Target, glutaredoxin 14 from Mesangiospermae: MDRVAKLASQKAVVIFSKSSCCMCHAIKRLFYDQGVSPAIYELDEDSRGKEMEWALMRLGCNPSVPAVFIGGKFVGSANTVMTLQLNGSLKKLLKEAGALWL

Starting binder, an 89-residue minibinder: ESFIREFFSEEEIEFLRELKRRVRNVSPEQAPDAERLVETVGESMLENAMERAEESGTPKKFDEEHHRAFREFIETARRVVRELIRARR

Backbone model:
Amino acid sequence: MDRVAKLASQKAVVIFSKSSCCMCHAIKRLFYDQGVSPAIYELDEDSRGKEMEWALMRLGCNPSVPAVFIGGKFVGSANTVMTLQLNGSLKKLLKEAGALWL
Amino acid sequence: ESFIREFFSEEEIEFLRELKRRVRNVSPEQAPDAERLVETVGESMLENAMERAEESGTPKKFDEEHHRAFREFIETARRVVRELIRARR
């Protein structure tokens, strides 16, 4: 199991991020504003960050961050999260993963 | 806007443009979710850009014109969302 898959399976919401990325901060804030506390992994602060960035790009995440996993499944990057938020599916995914109650 | 390009990558600018474009197609039923996204993006990306500017030092200055330019940039999305909310009543 690669490092991305291992980390992504450990919490209901996992976000791979870079601390210098404005879109990453916006996506993190969006989850926090909904009452969700995702696990955050900052690739630019991790010694294996380049390895993980490669793995995310192989999953189709371009740019490599933010990369969002819900319920252990890759959801997408910032544009995908925007789409899910705007069509109402994000809340459903969060509830299915146990990240939201109600 | 050229002021925004001083502090945001091309990818970040395209994300903001896409947000502005997509809110025009959101149904009134989804307006609260669109409002949350617009507010969150507007506040978070501005705050992060200001922090990056402070850390980098020169030659950047995130001054009042940059604040105004960004707020005007996001305001069009806010207006669209407000109209959608009014349409719901």

Glutaredoxins are small redox proteins that work through active-site cysteines. The binder sat beside that region, on a surface built mostly from two stretches of target helix: one from Cys22 to Asp33, the other from Ala78 to Lys91. Target loop residues Ser20, Cys21, Pro63 and Gly88 filled in the edges. The surface was mixed. Leu30, Met82 and Leu86 offered greasy patches, while Arg29, Asp33 and Lys91 carried charge.

The binder met it mainly with its second and third helices. From helix 2, Glu12, Phe15, Leu19 and Arg22 reached Cys22, Met23, Met82 and Thr83 of the target. From helix 3, Leu37, Thr40, Ser44, Met45, Asn48 and Arg52 ran along the first target stretch, and Leu37 also reached the second. Two binder loop residues joined in: Phe8 against target Cys22 and Val26 against target Leu86. Salt bridges paired binder Asp33 with target Lys91, and binder Glu47 with target Arg29.

All the structures and all the changes in binding described here were computed by a model; none was measured at the bench.

Each mutant was built on the incumbent, the best design up to that point.

## Mutant 1: arginine 22 to histidine

The first substitution was arginine 22 to histidine, in binder helix 2. Arg22 lay against target Met82 and hydrogen-bonded to target Thr83.

Relative to the incumbent, the substitution was predicted to weaken the association with the target severely, so the starting design stayed in place. The model could not place His22 with any confidence. Histidine is shorter than arginine and usually uncharged at neutral pH, so it probably could not replace that long, charged reach.

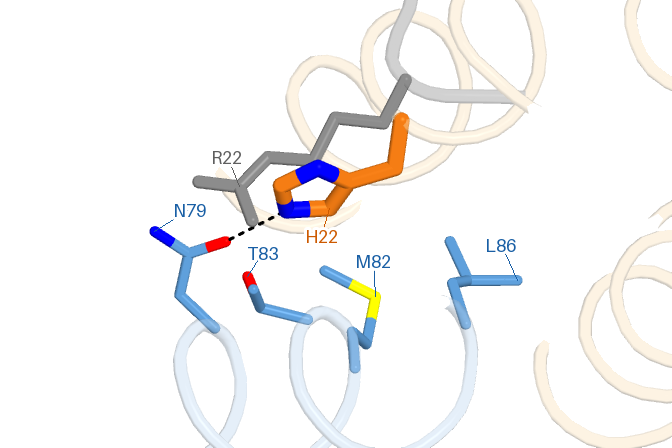
Arginine 22 to histidine, with the old side chain gray, the new one orange, and target residues Asn79, Met82, Thr83 and Leu86 blue. Only one of the repeated predictions is pictured each time, with dashes for its possible hydrogen bonds; the text goes by what most predictions agree on, which may be fewer bonds.

## Mutant 2: leucine 37 to glutamine

Next came leucine 37 to glutamine, in binder helix 3. Leu37 touched four target residues: Leu30, Met82, Gln85 and Leu86.

Set against the incumbent, the glutamine variant was predicted to be a far inferior binder, and it was dropped. Again the model settled on no reliable position for the new side chain. Glutamine is about as long as leucine but polar, which likely suits a largely greasy pocket poorly.

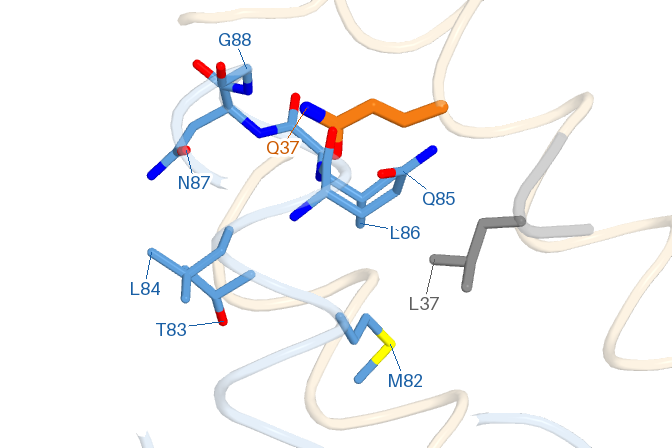
Leucine 37 to glutamine, laid onto the earlier design's pose, near target residues Met82 through Gly88.

## Mutant 3: valine 26 to proline, leucine 37 to glutamate

Two substitutions were made together: valine 26 to proline, in a binder loop, and leucine 37 to glutamate. Val26 rested on target Leu86, and Leu37 had the four neighbors just described.

With both made, the binder was predicted to grip the target far more loosely than the incumbent did. The starting design was kept. Neither new residue could be placed confidently. A negative charge at 37 probably fits the greasy pocket no better than glutamine did, but proline 26 was never tried alone, so its share of the loss is unknown.

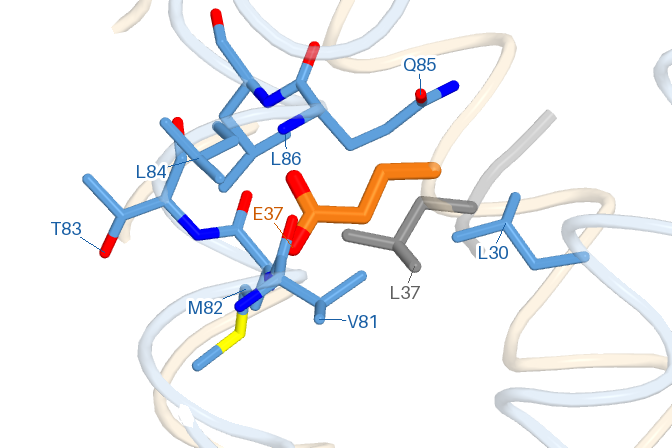
Leucine 37 to glutamate, laid onto the earlier design's pose, near target residue Leu30 and residues Val81 through Leu86.

## Mutant 4: leucine 37 to phenylalanine, threonine 40 to isoleucine

This pair fell on one face of binder helix 3: leucine 37 to phenylalanine and threonine 40 to isoleucine. Thr40 touched target Arg29 and Leu30 and hydrogen-bonded to target Asp33.

The paired change was predicted to help binding, and the double mutant became the incumbent. Phe37 kept its contacts with target Leu30, Met82 and Gln85 but not Leu86. Ile40 lost the hydrogen bond yet still touched Arg29, Leu30 and Asp33. Nearby, binder Arg36 now formed a salt bridge with target Asp33, while binder Phe15 let go of target Asn79. The likely gain is a larger nonpolar surface against the target, though the two substitutions cannot be credited separately.

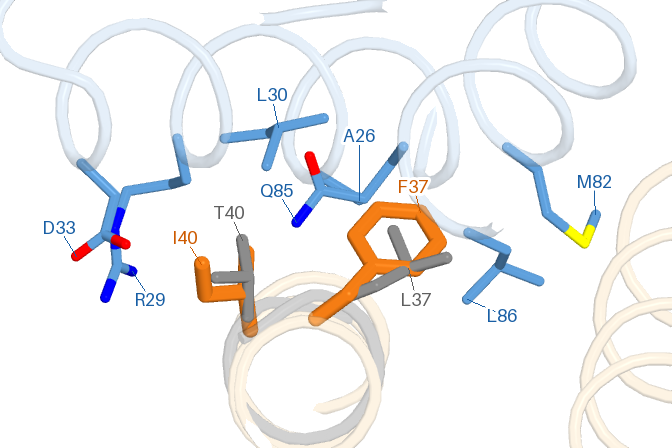
Leucine 37 to phenylalanine and threonine 40 to isoleucine, near target residues Ala26, Arg29, Leu30, Asp33, Met82, Gln85 and Leu86.

## Mutant 5: glutamate 11 to lysine

Glutamate 11 to lysine reversed a charge in binder helix 2, where Glu11 leaned on target Pro63.

Relative to the incumbent, this substitution was not predicted to alter the association with the target noticeably, and the incumbent stood. Lys11 still leaned on Pro63, and binder Gln30 picked up a contact with target Gly88. Proline has no charge, which may be why the sign of its neighbor mattered so little.

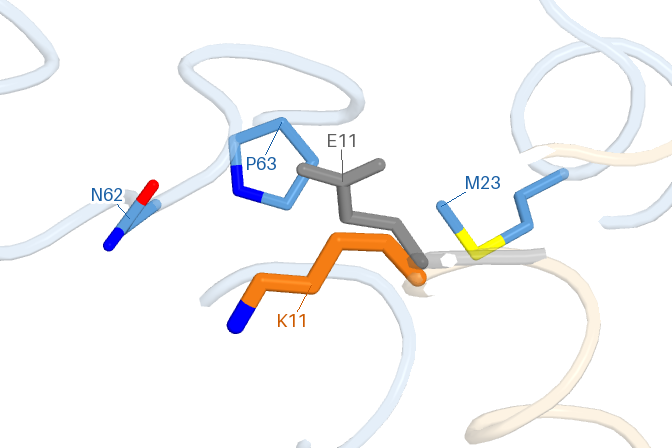
Glutamate 11 to lysine, beside target residues Met23, Asn62 and Pro63.

## Mutant 6: glutamate 12 to aspartate

Glutamate 12 to aspartate kept the negative charge but shortened the side chain. Glu12 touched target Cys22 and Met23, and its side chain hydrogen-bonded to the backbone of Cys22.

Measured against the incumbent, the aspartate variant was predicted to bind indistinguishably, so it was not carried forward. Asp12 made only marginal contact with Cys22 and Met23, and its hydrogen bond was gone. Binder Asn48 and Arg52 also lost their bonds to the target backbone, at Cys22 and Ser20. So many losses would suggest a weaker binder; the contacts do not explain why none was predicted.

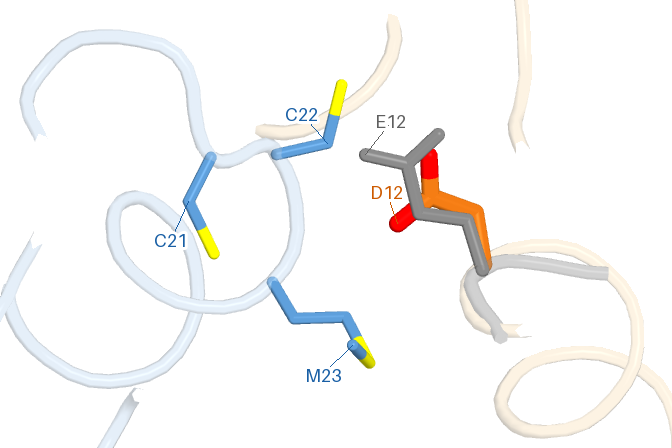
Glutamate 12 to aspartate, beside target residues Cys21, Cys22 and Met23.

## Mutant 7: asparagine 48 to valine

Asparagine 48 to valine replaced a polar residue in binder helix 3. Asn48 touched target Cys22 and His25 and hydrogen-bonded to the backbone of Cys22.

With valine in place, the binder was predicted to grip the target about as tightly as the incumbent did, and the incumbent was unchanged. Val48 kept both neighbors but not the hydrogen bond. Binder Glu12 lost its own bond to Cys22 and its contact with Met23, while Phe15 gained target Asn79 and Leu19 gained target Leu86. These gains and losses may roughly have cancelled.

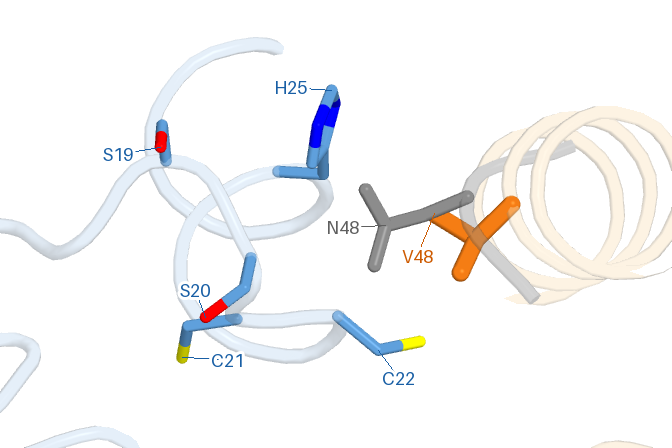
Asparagine 48 to valine, near target residues Ser19, Ser20, Cys21, Cys22 and His25.

## Mutant 8: serine 44 to tryptophan

Serine 44 to tryptophan put one of the largest side chains where one of the smallest had been. In the incumbent, Ser44 of binder helix 3 touched target His25 and Ala26.

The change was predicted to hurt binding badly, and the incumbent held. Trp44 touched target His25 and Arg29 but no longer Ala26. The space beside this part of the target helix is probably too tight for so bulky a ring system.

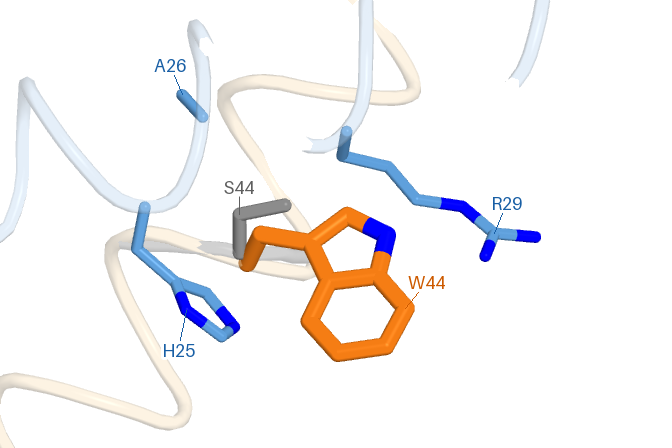
Serine 44 to tryptophan, near target residues His25, Ala26 and Arg29.

## Mutant 9: glutamate 18 to aspartate

Glutamate 18 to aspartate was another shortening, in binder helix 2. Glu18 touched only target Met82.

Relative to the incumbent, the substitution was predicted to leave the association with the target essentially unaltered, and it was set aside. Asp18 just grazed target Asn79 and Met82, and binder Gln30 gained a contact with target Gly88. Glu18's single contact with an uncharged residue was probably worth little.

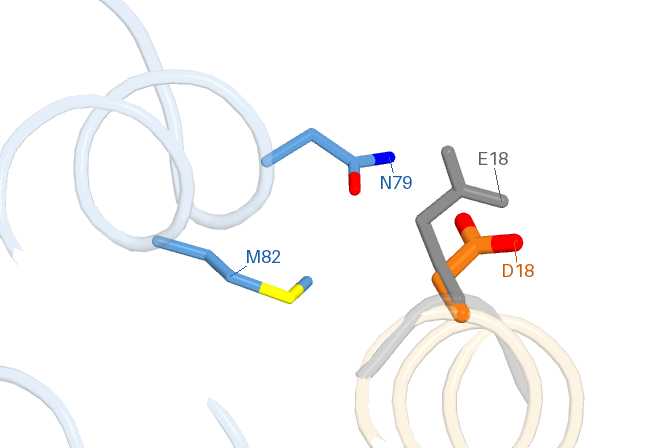
Glutamate 18 to aspartate, beside target residues Asn79 and Met82.

## Mutant 10: methionine 45 to isoleucine

Methionine 45 to isoleucine exchanged one nonpolar residue for another in binder helix 3. Met45 touched target Cys22 and Met23.

Against the incumbent, the isoleucine variant was predicted to be the inferior binder, and it went no further. Ile45 reached Met23 but not Cys22. Binder Phe8 also came away from Cys22, and Glu12 lost its hydrogen bond there and its contact with Met23. Isoleucine is shorter than methionine, and that missing length likely left a gap around Cys22.

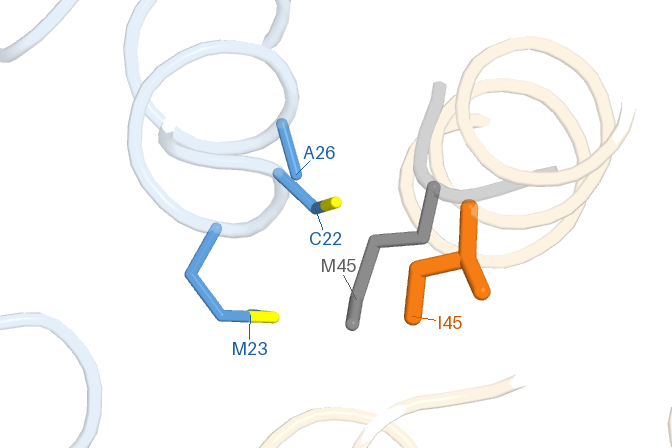
Methionine 45 to isoleucine, near target residues Cys22, Met23 and Ala26.

## Mutant 11: asparagine 48 to alanine

Position 48 came up again, this time as asparagine 48 to alanine. The incumbent still had Asn48, with its contacts to target Cys22 and His25 and its hydrogen bond to the Cys22 backbone.

Once the substitution was made, the binder was predicted to grip the target more tightly than the incumbent did, and Ala48 was carried forward. It gave up the hydrogen bond but still touched Cys22 and His25. Since the bulkier valine had brought no gain, small size may be what suits this spot.

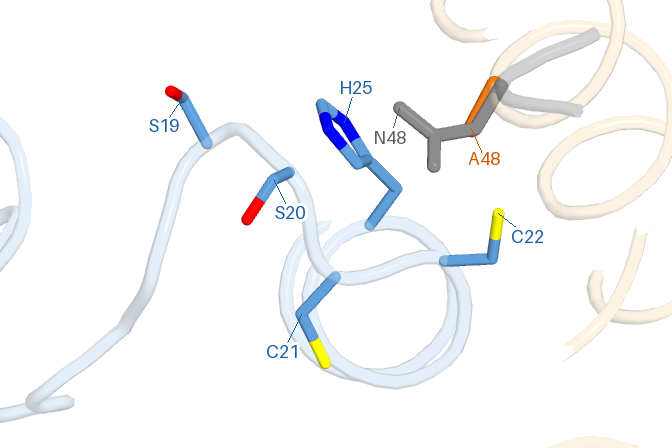
Asparagine 48 to alanine, near target residues Ser19, Ser20, Cys21, Cys22 and His25.

## Mutant 12: leucine 19 to glycine

Leucine 19 to glycine removed a whole side chain from binder helix 2. Leu19 lay against target Met82.

The change was predicted to hurt binding severely, so Leu19 was retained. The model had no confidence in where residue 19 now sat. With only a hydrogen for a side chain, glycine probably left Met82 without its greasy partner.

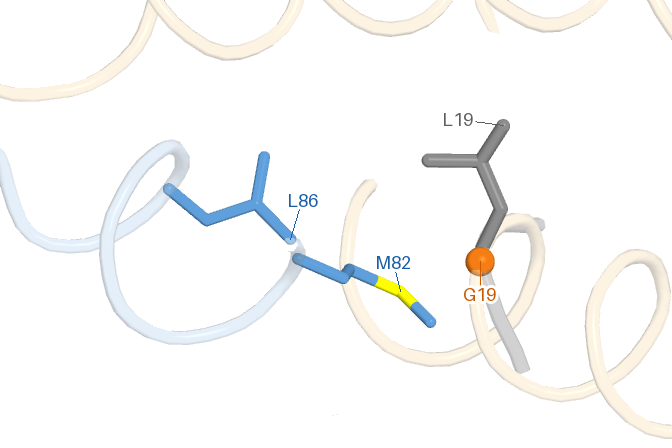
Leucine 19 to glycine, near target residues Met82 and Leu86.

## Mutant 13: alanine 48 to serine

Alanine 48 to serine added a single hydroxyl group to the newly installed residue, which touched target Cys22 and His25.

Relative to the incumbent, the substitution was not predicted to change the association with the target appreciably, and alanine stayed. Ser48 touched the same two residues. Serine is nearly as small as alanine, in keeping with the idea that size matters here.

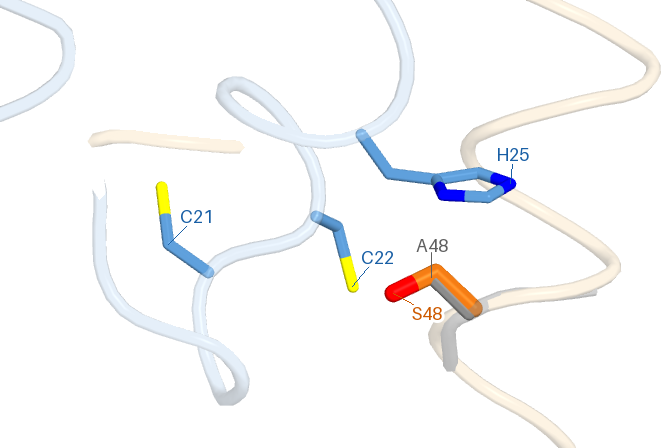
Alanine 48 to serine, near target residues Cys21, Cys22 and His25.

## Mutant 14: glutamate 1 to serine

Glutamate 1 to serine lay at the very start of the binder, in a loop. Glu1 had no lasting contact with the target.

Set against the incumbent, the serine variant was predicted to be the superior binder, and it took over as incumbent. Ser1 had no lasting contact either, so the interface offers no explanation for the gain.

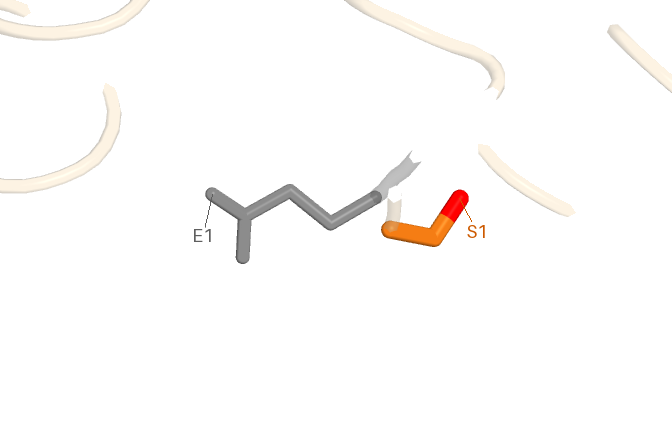
Glutamate 1 to serine, with no target residue close enough to be drawn.

## Mutant 15: histidine 67 to glutamine

Histidine 67 to glutamine was made in binder helix 4, again at a residue without a steady target contact.

With glutamine there, the binder was predicted to hold the target more tightly than the incumbent did, and the substitution was kept. Gln67 did not touch the target steadily either. Any benefit would have to be indirect, and the contacts do not show how.

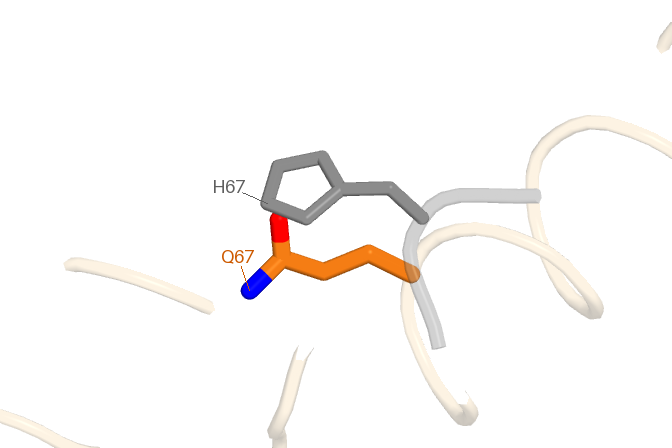
Histidine 67 to glutamine, with no target residue close enough to be drawn.

## Mutant 16: phenylalanine 8 to glutamate

Phenylalanine 8 to glutamate swapped an aromatic ring for a negative charge in a binder loop. Phe8 lay against target Cys22.

The change was predicted to hurt binding greatly, and Phe8 was kept. Glu8 made no steady contact with the target, although binder Ser44 picked up target His25. A charged side chain probably cannot replace the broad nonpolar face that phenylalanine offered Cys22.

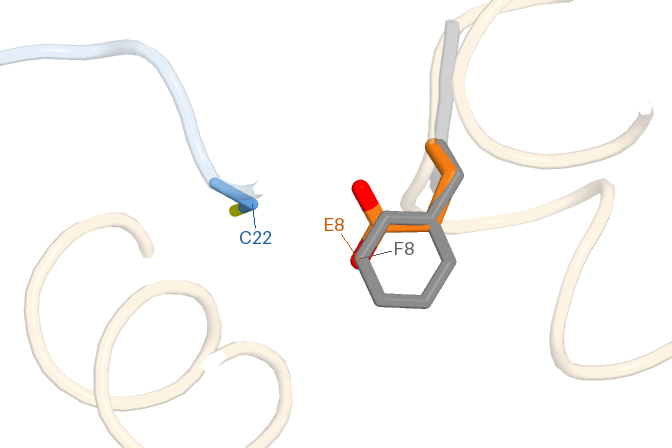
Phenylalanine 8 to glutamate, beside target residue Cys22.

## Mutant 17: phenylalanine 15 to aspartate, alanine 48 to histidine

The last mutant combined phenylalanine 15 to aspartate, in binder helix 2, with alanine 48 to histidine, in helix 3. Phe15 touched target Met23, Ala78 and Met82; Ala48 touched target Cys22 and His25.

Relative to the incumbent, the pair was predicted to weaken the association with the target drastically, and neither substitution was kept. Asp15 held on to Met23 alone. His48 gained contacts with Ser20 and Cys21 and a hydrogen bond to the Ser20 backbone, while binder Arg52 lost its own bond there. Trading a large nonpolar ring for a charge is a likely cause, but the two changes were not separated.

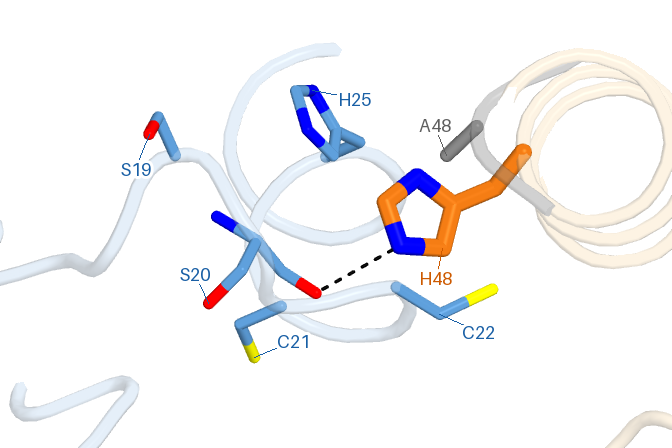
Alanine 48 to histidine, near target residues Ser19, Ser20, Cys21, Cys22 and His25.

## The best design

The final incumbent was the mutant 15 design. It differed from the start by phenylalanine 37, isoleucine 40, alanine 48, serine 1 and glutamine 67, and was predicted to bind far better than the starting design.

Final binder: SSFIREFFSEEEIEFLRELKRRVRNVSPEQAPDAERFVEIVGESMLEAAMERAEESGTPKKFDEEHQRAFREFIETARRVVRELIRARR

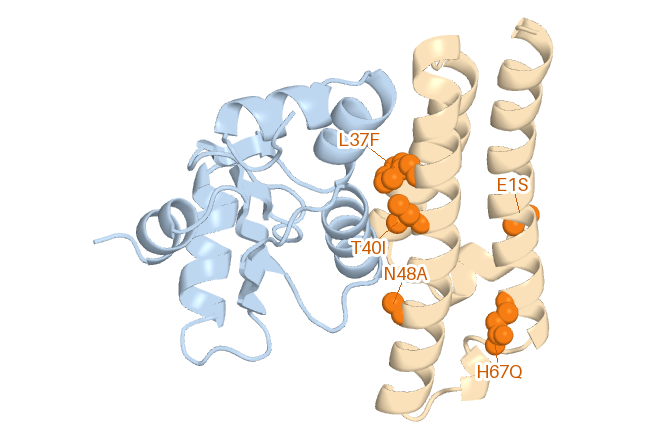
The whole final complex, with the target pale blue, the binder pale orange, and the side chains that differ from the start shown as orange spheres.

## What this target wants from a binder

The predictions favor nonpolar side chains along the middle of the interface. Binder position 37 faces target Leu30, Met82 and Gln85; both variants with a polar or charged residue there fared far worse, while phenylalanine did well alongside isoleucine 40. Leucine 19 against Met82 and phenylalanine 8 against Cys22 also look important. Phenylalanine 15 probably belongs with them, though it was tested only in combination.

Shape matters as well. Position 45 favors the longer methionine over isoleucine, position 44 favors a small serine over tryptophan, and position 48 favors alanine or serine, beside Cys22 and His25. At position 22, arginine is favored for its reach to Thr83. The salt bridges from binder Asp33, Arg36 and Glu47 to target Lys91, Asp33 and Arg29 match opposite charges, but those binder residues were never varied.

Positions 11, 12 and 18 at the rim tolerated the changes tried. The gains at positions 1 and 67 are a reminder that residues away from the interface can shift a prediction for reasons its contacts do not reveal. What the predictions warn against is polar or charged residues at 37, a charge at 8, lost bulk at 19 and excess bulk at 44.